The target is the thiamine biosynthesis protein ThiS from Micrococcaceae.

Target sequence (residues cited without a prefix): MQQIEFILNTEAATVPAGSTVRELLAAHLGKSIGTDGRASDGSRLGVAVAVDSAVVPRSGWNDFELKPGHRVELVTAAQGG

Starting antibody Fv (heavy chain H: and light chain L:, each numbered sequentially): VH: QVQLQQSGAELVKPGASVKLSCKASGYDIELYFMYWVKQRPGQGLEWIGEILAAFDFKNFNEKFKSKATLTVDKSSSTAYMQLSSLTSEDSAVYYCTRGNAFEYWGQGTLVTVSA VL: DIQMTQSPASLSVSVGETVTITCRASENVHKMVAWYQQKQGKSPQLLVYAASYLADGVPSRFSGSGSGTQYSLKINSLQSEDFGSYYCQHGVSKPRTFGGGTKLEIK

The predicted pose of the binder on its target:
Amino acid sequence: MQQIEFILNTEAATVPAGSTVRELLAAHLGKSIGTDGRASDGSRLGVAVAVDSAVVPRSGWNDFELKPGHRVELVTAAQGG
Amino acid sequence: QVQLQQSGAELVKPGASVKLSCKASGYDIELYFMYWVKQRPGQGLEWIGEILAAFDFKNFNEKFKSKATLTVDKSSSTAYMQLSSLTSEDSAVYYCTRGNAFEYWGQGTLVTVSA
Amino acid sequence: DIQMTQSPASLSVSVGETVTITCRASENVHKMVAWYQQKQGKSPQLLVYAASYLADGVPSRFSGSGSGTQYSLKINSLQSEDFGSYYCQHGVSKPRTFGGGTKLEIK
């Protein structure tokens, strides 16, 4: 099983090749996340994702494949925003 | 195509504030991080901070946390950096830049702090 | 903060020579290294990203390499338009930090 190396927030991280943003988030948050980007338990995730400085919308998380050298940033929405 | 157009040179007195602008075209300013960089003569480049407007997210180099304020006006597609309590150490060229590897740079704004 | 120690600080060379500029990171930066060229009075321009990938429009005489803490930029067969300042930068953590720069001058 091939692993790819990328940056998650400020740290090096690895995932299996072919992993998507949805799969990364599920593992990182400890939640089951559906292909629509929603937690299976109905809770709100409270996080946005940017890859290489560009927002990846929730509707695209299941289709966005991580690549070696990506910078993934998990951004928490500010109060009131 | 992506372009970043910065405001003109500023000559300011110590203790004052200045607000620098960076007008973005060719993309949606809300959906990409905007970065700011300082360059003093002979001292190279320093990363000041970043803003992602869609989520009101900001992050700063600790050195600049109390010096710089970052905002974005979505309707004019313009990012702003305000520098406060200016001293001679703030005299520099300031750049806005976009892209994970800083692929796009504004032309820079010279700020001169002189008594 | 991760420091990027760039060398040499300046270099005087002739057109046609090959130049190597190095950057040492204070810790592993996982190939998240970019190189920039800056002509006097101009904005920096990206040359190399992710340690070894040329940015669009950059001549093939430029190349980047490295891993871990050691990175380099090589300019083969130097041209007159290549004189200026060069900076490395890491993008793995925040703050992003730059090397101190290398001024490349005509001999």

All structures and binding effects here are computed predictions, not measurements.

Step 1 is H:F33R, and the predicted affinity declines from the starting design. H:Phe33, in CDR-H1, packs against Ser53 and Glu73 and shares a backbone hydrogen bond with Ser53. Arginine could in principle pair with Glu73, but the variant has no reliable pose. A flexible, charged chain is probably a poor substitute for the flat ring, and phenylalanine stays.

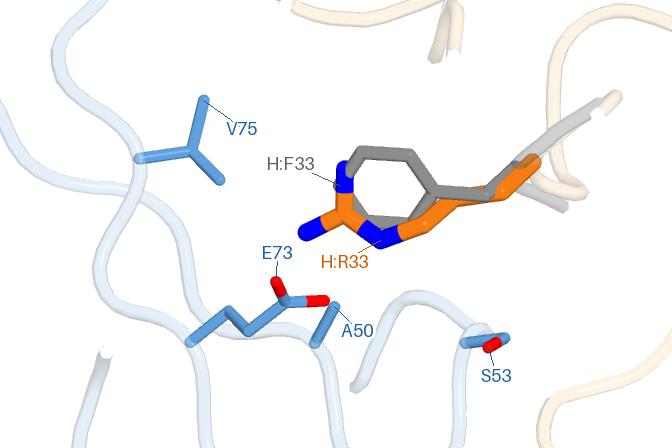
H:F33R laid onto the parent's pose near Ser53 and Glu73, with the old side chain gray, the new one orange and target residues blue. In every panel, a dashed line is a polar contact in that particular model; only those that persist from model to model count as bonds in the text.

In step 2, the H:Y35L variant is predicted to lose affinity. H:Tyr35 also rests against Ser53. Leucine is shorter and has no hydroxyl, so it may fail to reach this polar loop, although the new pose is too uncertain to tell. The edit is dropped.

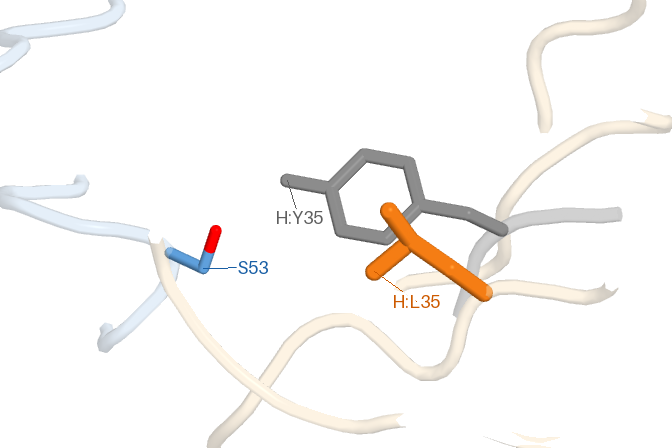
H:Y35L beside Ser53.

With H:F33Y + H:L52F + L:R96A in step 3, the interface is expected to bind worse. These edits add a hydroxyl to the ring on Ser53, enlarge the CDR-H2 leucine touching Val55, and remove a positive charge near Arg71. The last looks helpful on paper, but no clear pose emerges to separate the effects. None is kept.

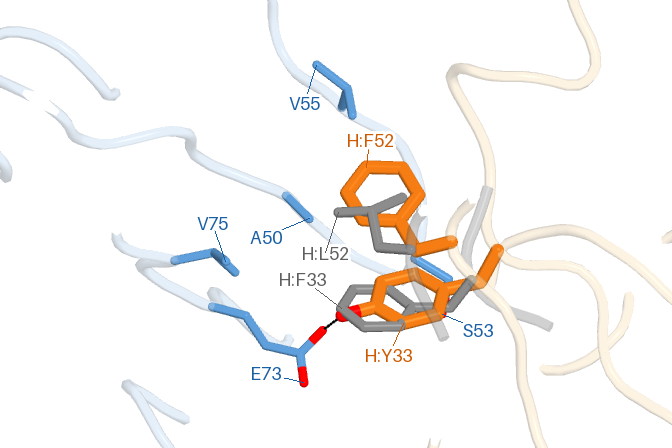
H:F33Y and H:L52F around Ser53, Val55 and Glu73.

The computed affinity conferred by H:L31P + H:G99R in step 4 trails that of the parent sequence. H:Leu31 lies on Val55 and hydrogen-bonds to it through the backbone, a geometry proline could distort. H:Gly99, in CDR-H3, only grazes Ser53 and may leave little room for arginine. The variant cannot be placed with confidence and is discarded.

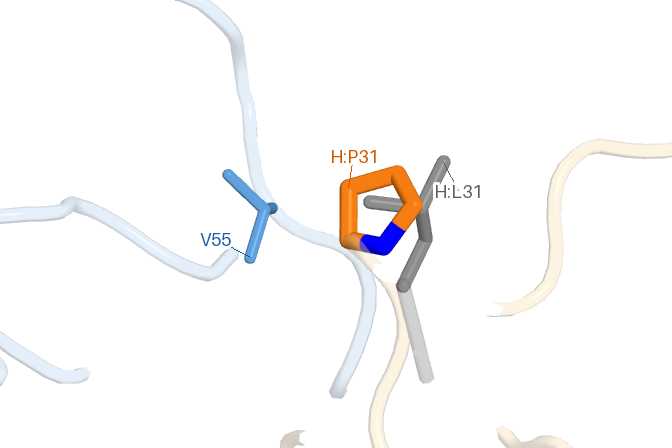
H:L31P next to Val55.

If the binder takes on H:F33I + H:G99D, as in step 5, its predicted engagement is impaired. Isoleucine stays hydrophobic but gives up the flat face against Ser53 and Glu73, while aspartate brings negative charge toward the loop carrying Asp52. Either could matter, and the pose is unresolved. The starting design remains the parent sequence.

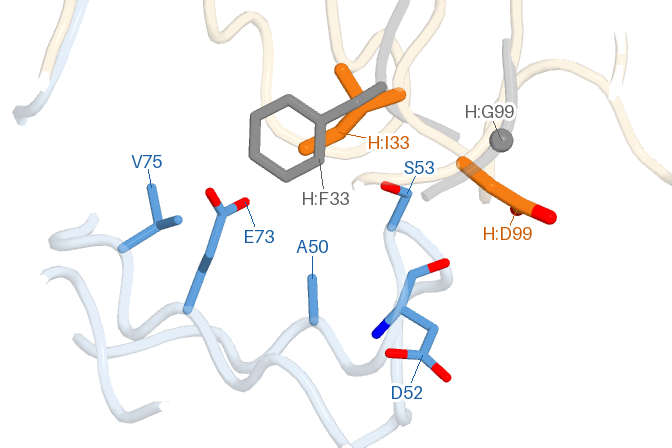
H:F33I and H:G99D near Asp52, Ser53 and Glu73.

In step 6, the sequence containing L:G91S + L:R96E is predicted to bind more tightly. Both edits are in CDR-L3. L:Arg96 sat close to Arg71, positive against positive, whereas L:Glu96 forms a salt bridge with it. L:Ser91 keeps the backbone hydrogen bond that glycine made to the same arginine.

Nearby, H:Tyr35 gains a hydrogen bond to Arg71 and H:Phe33 picks up Ala50. On the debit side, H:Asn100 loses its backbone hydrogen bond to Ser53, and L:Lys94 now lies near the like charge of Arg71. Turning repulsion into attraction is the natural explanation for the gain, though the serine's share is unknown. Both edits enter the parent sequence.

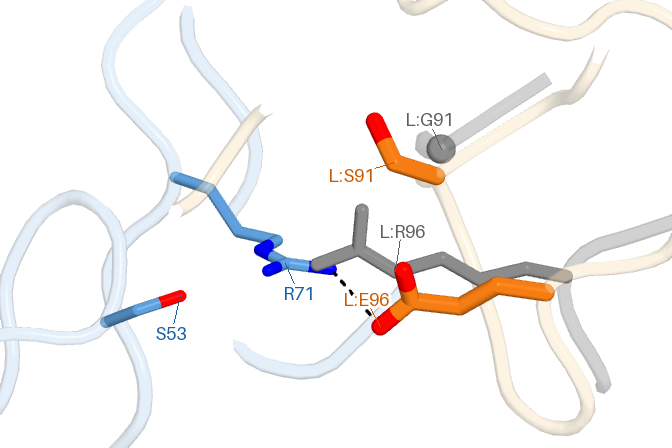
L:R96E and L:G91S with Arg71 and Ser53.

Step 7, H:L52Y + L:E96F, brings a steep decline in predicted affinity. Phenylalanine cannot maintain the new salt bridge to Arg71, and tyrosine may be too bulky where leucine sat on Val55. No dependable pose shows which matters more, and neither is retained.

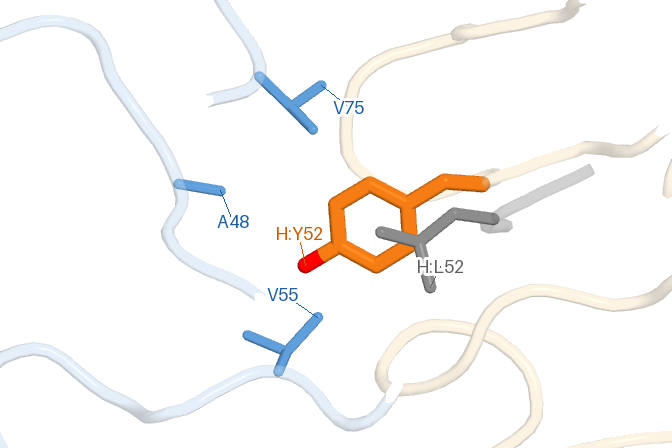
H:L52Y near Ala48, Val55 and Val75.

The H:F33T + H:K58S + L:S91D variant of step 8 is expected to lose much of its affinity. Threonine is too small to cover Ala50, Ser53 and Glu73 as the ring does. H:Lys58 only brushes the terminal Gly80 and Gly81, so it has little contact to lose. Aspartate might attract Arg71, but it also adds negative charge near L:Glu96. The placement is uncertain, and the set is dropped.

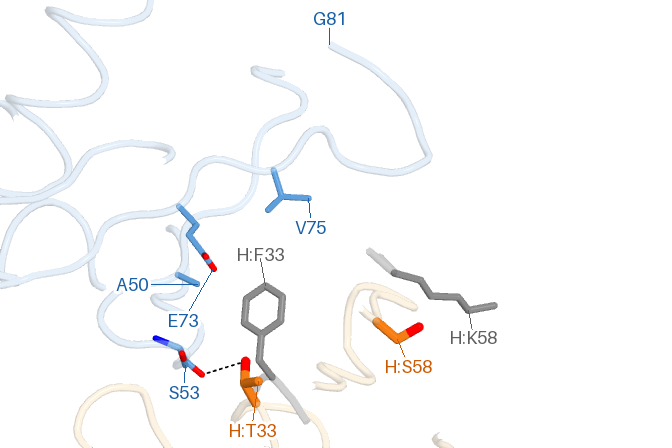
H:F33T and H:K58S with Ala50, Ser53, Glu73 and Gly81.

For H:Y32F + H:L52Y + H:K58H in step 9, the modelled interface binds far worse, with no settled pose. H:Tyr32 packs on Ala54, which phenylalanine could plausibly do too, and H:Lys58 is peripheral. Suspicion therefore falls on the larger ring beside Val55, although that edit is never tested alone. The parent sequence stands.

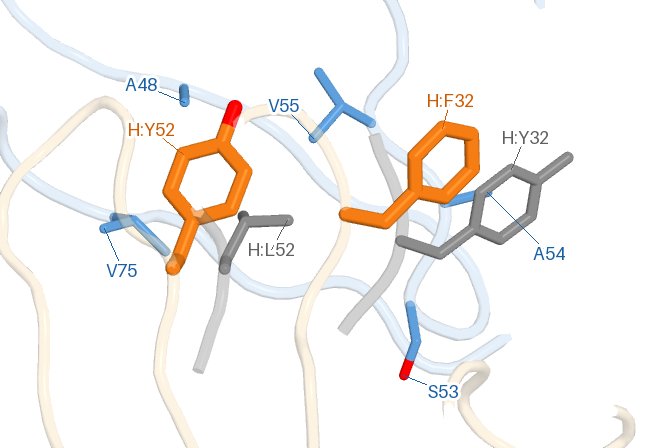
H:L52Y and H:Y32F near Ala54 and Val55.

In step 10, the predicted affinity of H:F33L + H:G99Y + H:N100R falls far short of the parent's. H:Asn100 hydrogen-bonds to both Asp52 and Arg71, a job suited to a neutral amide that can donate and accept. Arginine might favor the former but would repel the latter. The variant also loses the H:Phe33 ring and adds bulk by Ser53. It has no convincing pose and is set aside.

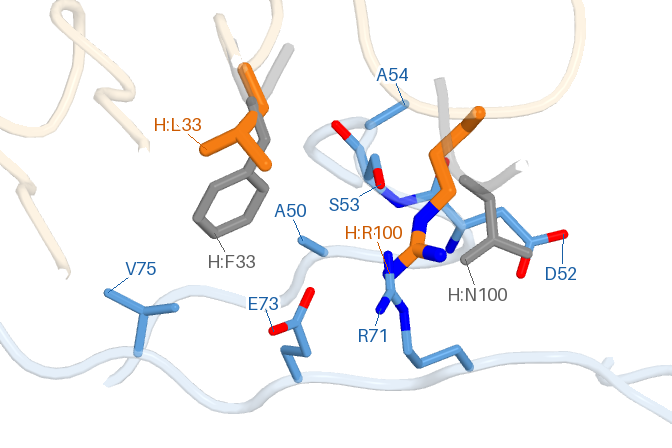
H:N100R and H:F33L laid onto the parent's pose near Asp52, Ser53, Arg71 and Glu73.

With H:E50R + L:K94R in step 11, predicted engagement is severely impaired. H:Glu50 sits near the like-charged Glu73, so reversing it looks attractive. However, L:Lys94 already forms a salt bridge with Glu73, and two arginines might overload an area so close to Arg71. Without a trustworthy pose this is conjecture. Both original residues stay.

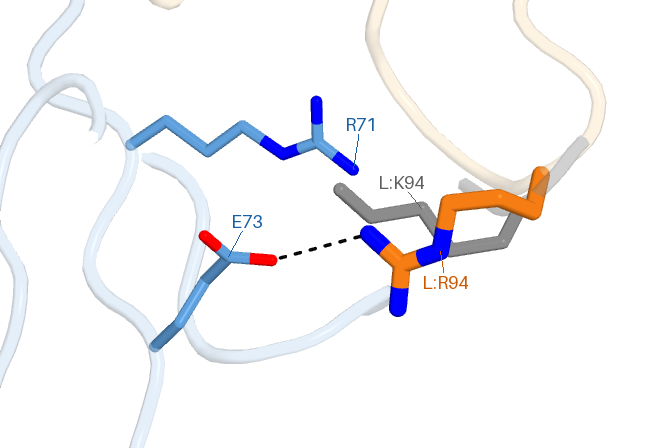
L:K94R beside Arg71 and Glu73.

The sequence containing H:F33L + L:V92Y + L:E96M, step 12, is computed to bind far more loosely. It removes the ring over Ser53, replaces the compact valine on Ile7 with a large aromatic, and neutralizes the partner of Arg71. Any of these could explain the ill-defined pose, and none goes forward.

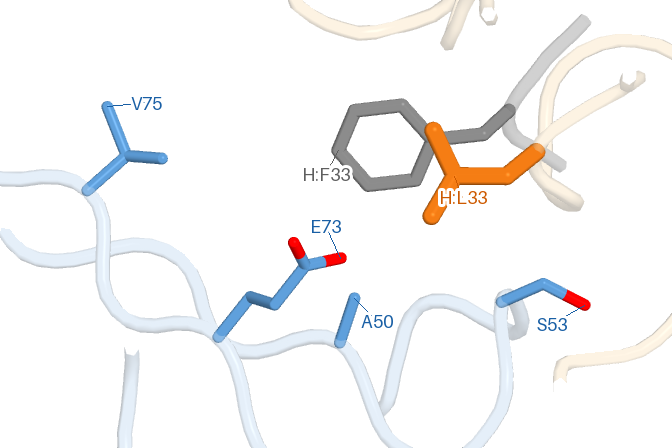
H:F33L against Ala50, Ser53, Glu73 and Val75.

Step 13, H:E50K + H:G99S + H:N100Y, shows a large predicted decline. Lysine would remove the repulsion with Glu73, but tyrosine is unlikely to reproduce the short amide's links to Asp52 and Arg71, and serine adds a side chain by Ser53. The binding mode is unclear, so the parent sequence is unchanged.

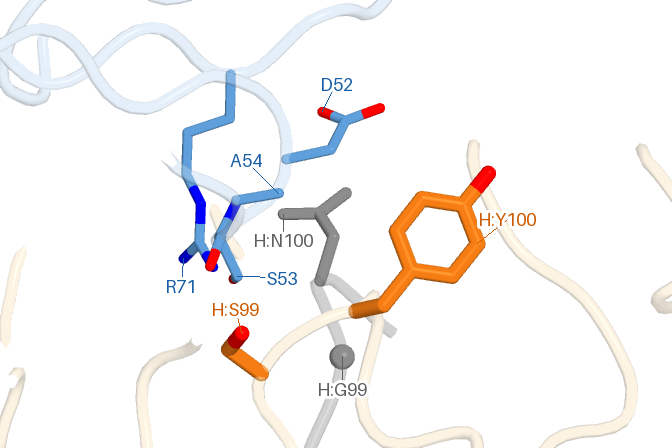
H:N100Y and H:G99S laid onto the parent's pose near Asp52, Ser53 and Arg71.

In step 14, the H:L31D variant is predicted to lose affinity heavily. Aspartate could still make the backbone hydrogen bond to Val55, but it sets a charge against that greasy side chain. The cost of shedding water there is a plausible cause, though no firm pose confirms it. Leucine stays.

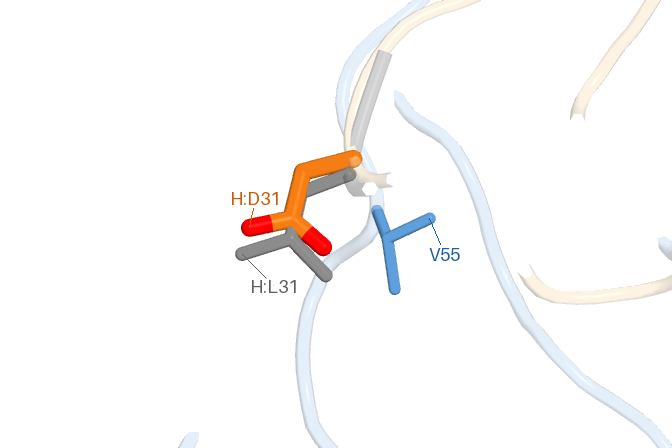
H:L31D next to Val55.

For H:A54L + H:F57Y + H:K58T in step 15, the interface is expected to bind better. All are in CDR-H2. H:Ala54 had no consistent contact, whereas H:Leu54 reaches Val55. H:Tyr57 keeps the phenylalanine's packing on Val75 but lets go of Gln79, and H:Thr58 skims the terminal glycines as lysine did.

Elsewhere, H:Phe55 gains Val47 and H:Asn100 recovers its backbone hydrogen bond to Ser53, while H:Leu31 stops packing on Val55. The new leucine's hydrophobic contact may help, but the edits cannot be credited separately. All three join the parent sequence.

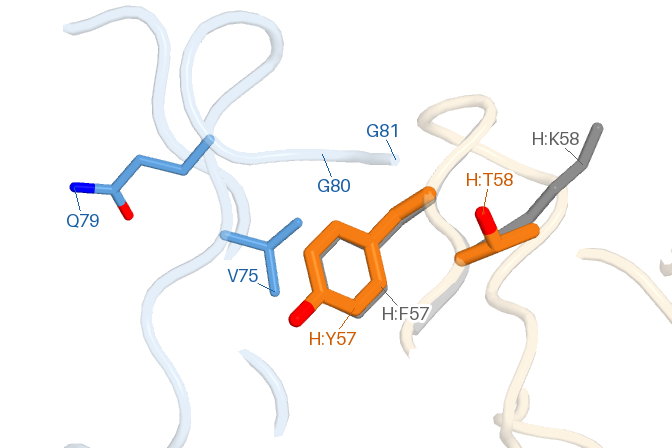
H:F57Y and H:K58T near Val75, Gln79, Gly80 and Gly81.

The modelled affinity conferred by H:F33K + L:K94H + L:E96Y in step 16 lags far behind the parent's. Lysine replaces the central ring, mostly neutral histidine weakens the pairing with Glu73, and tyrosine removes the salt bridge to Arg71. No credible pose results, and the edits are discarded.

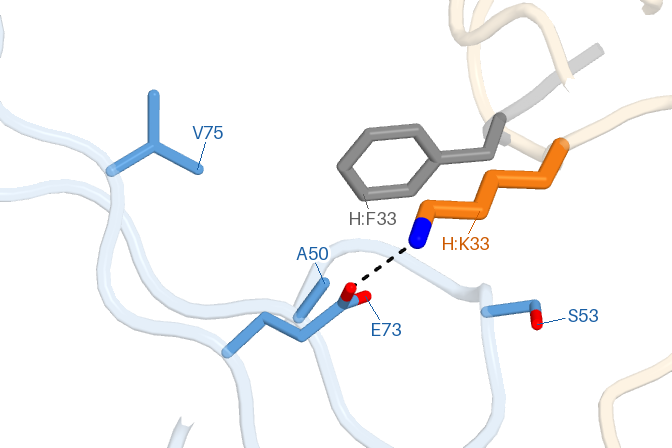
H:F33K near Ala50, Ser53, Glu73 and Val75.

If the binder takes on H:F55V, in step 17, its predicted engagement is greatly enhanced. H:Phe55 spread across Val47, Ala48, Val75 and Thr76. The smaller H:Val55 touches Ala48 and Ala77, and H:Phe33 now reaches Val75. The ring may have been propping the surfaces apart, with valine allowing a snugger fit. The edit is kept.

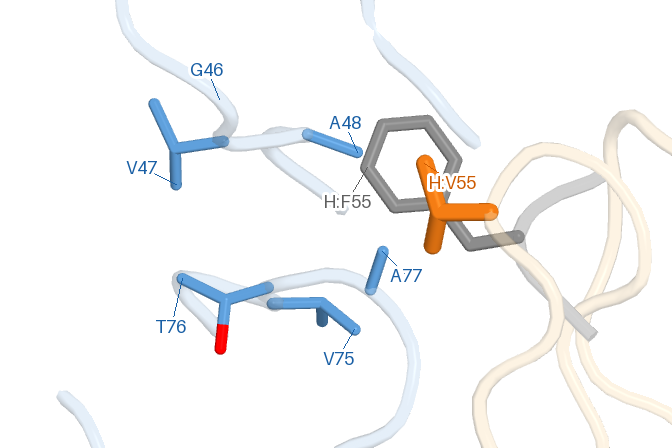
H:F55V among Val47, Ala48, Val75, Thr76 and Ala77.

The best design overall combines the edits of steps 6, 15 and 17. It has a confidently modelled interface and is predicted to bind far better than the start.

Final sequence: VH: QVQLQQSGAELVKPGASVKLSCKASGYDIELYFMYWVKQRPGQGLEWIGEILALVDYTNFNEKFKSKATLTVDKSSSTAYMQLSSLTSEDSAVYYCTRGNAFEYWGQGTLVTVSA VL: DIQMTQSPASLSVSVGETVTITCRASENVHKMVAWYQQKQGKSPQLLVYAASYLADGVPSRFSGSGSGTQYSLKINSLQSEDFGSYYCQHSVSKPETFGGGTKLEIK

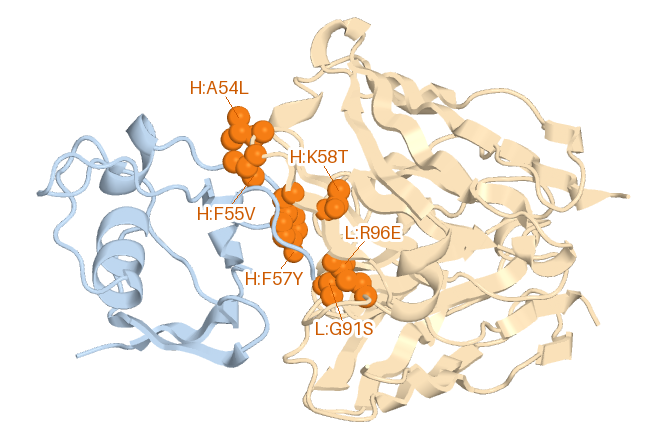
The final complex, with the target pale blue, the binder pale orange and the changed side chains as orange spheres.

For this target, the predictions favor nonpolar cover over the strand residues Ala48, Ala50 and Val75 and the neighboring Val55. That means phenylalanine at H:33, leucines at H:31, H:52 and H:54, an aromatic at H:57 and a compact valine at H:55. Backbone hydrogen bonds from H:31 and H:33 hold the loop at Val55 and Ser53, with H:Tyr32 on Ala54. L:His30, L:Met32 and L:Val92 cover Ile7.

The polar side favors an acid at L:96 facing Arg71, supported by H:Tyr35, H:Asn100 and the L:91 backbone, with L:Lys94 paired to Glu73.

The predictions argue against positive charge at L:96, an acid at H:31, a bulky ring at H:55, and replacing H:Phe33 or H:Tyr35. Aromatics at H:52, any side chain at H:99, larger residues at H:100 and charge reversal at H:50 also fare poorly, but only in combination with other edits, so those warnings are less certain.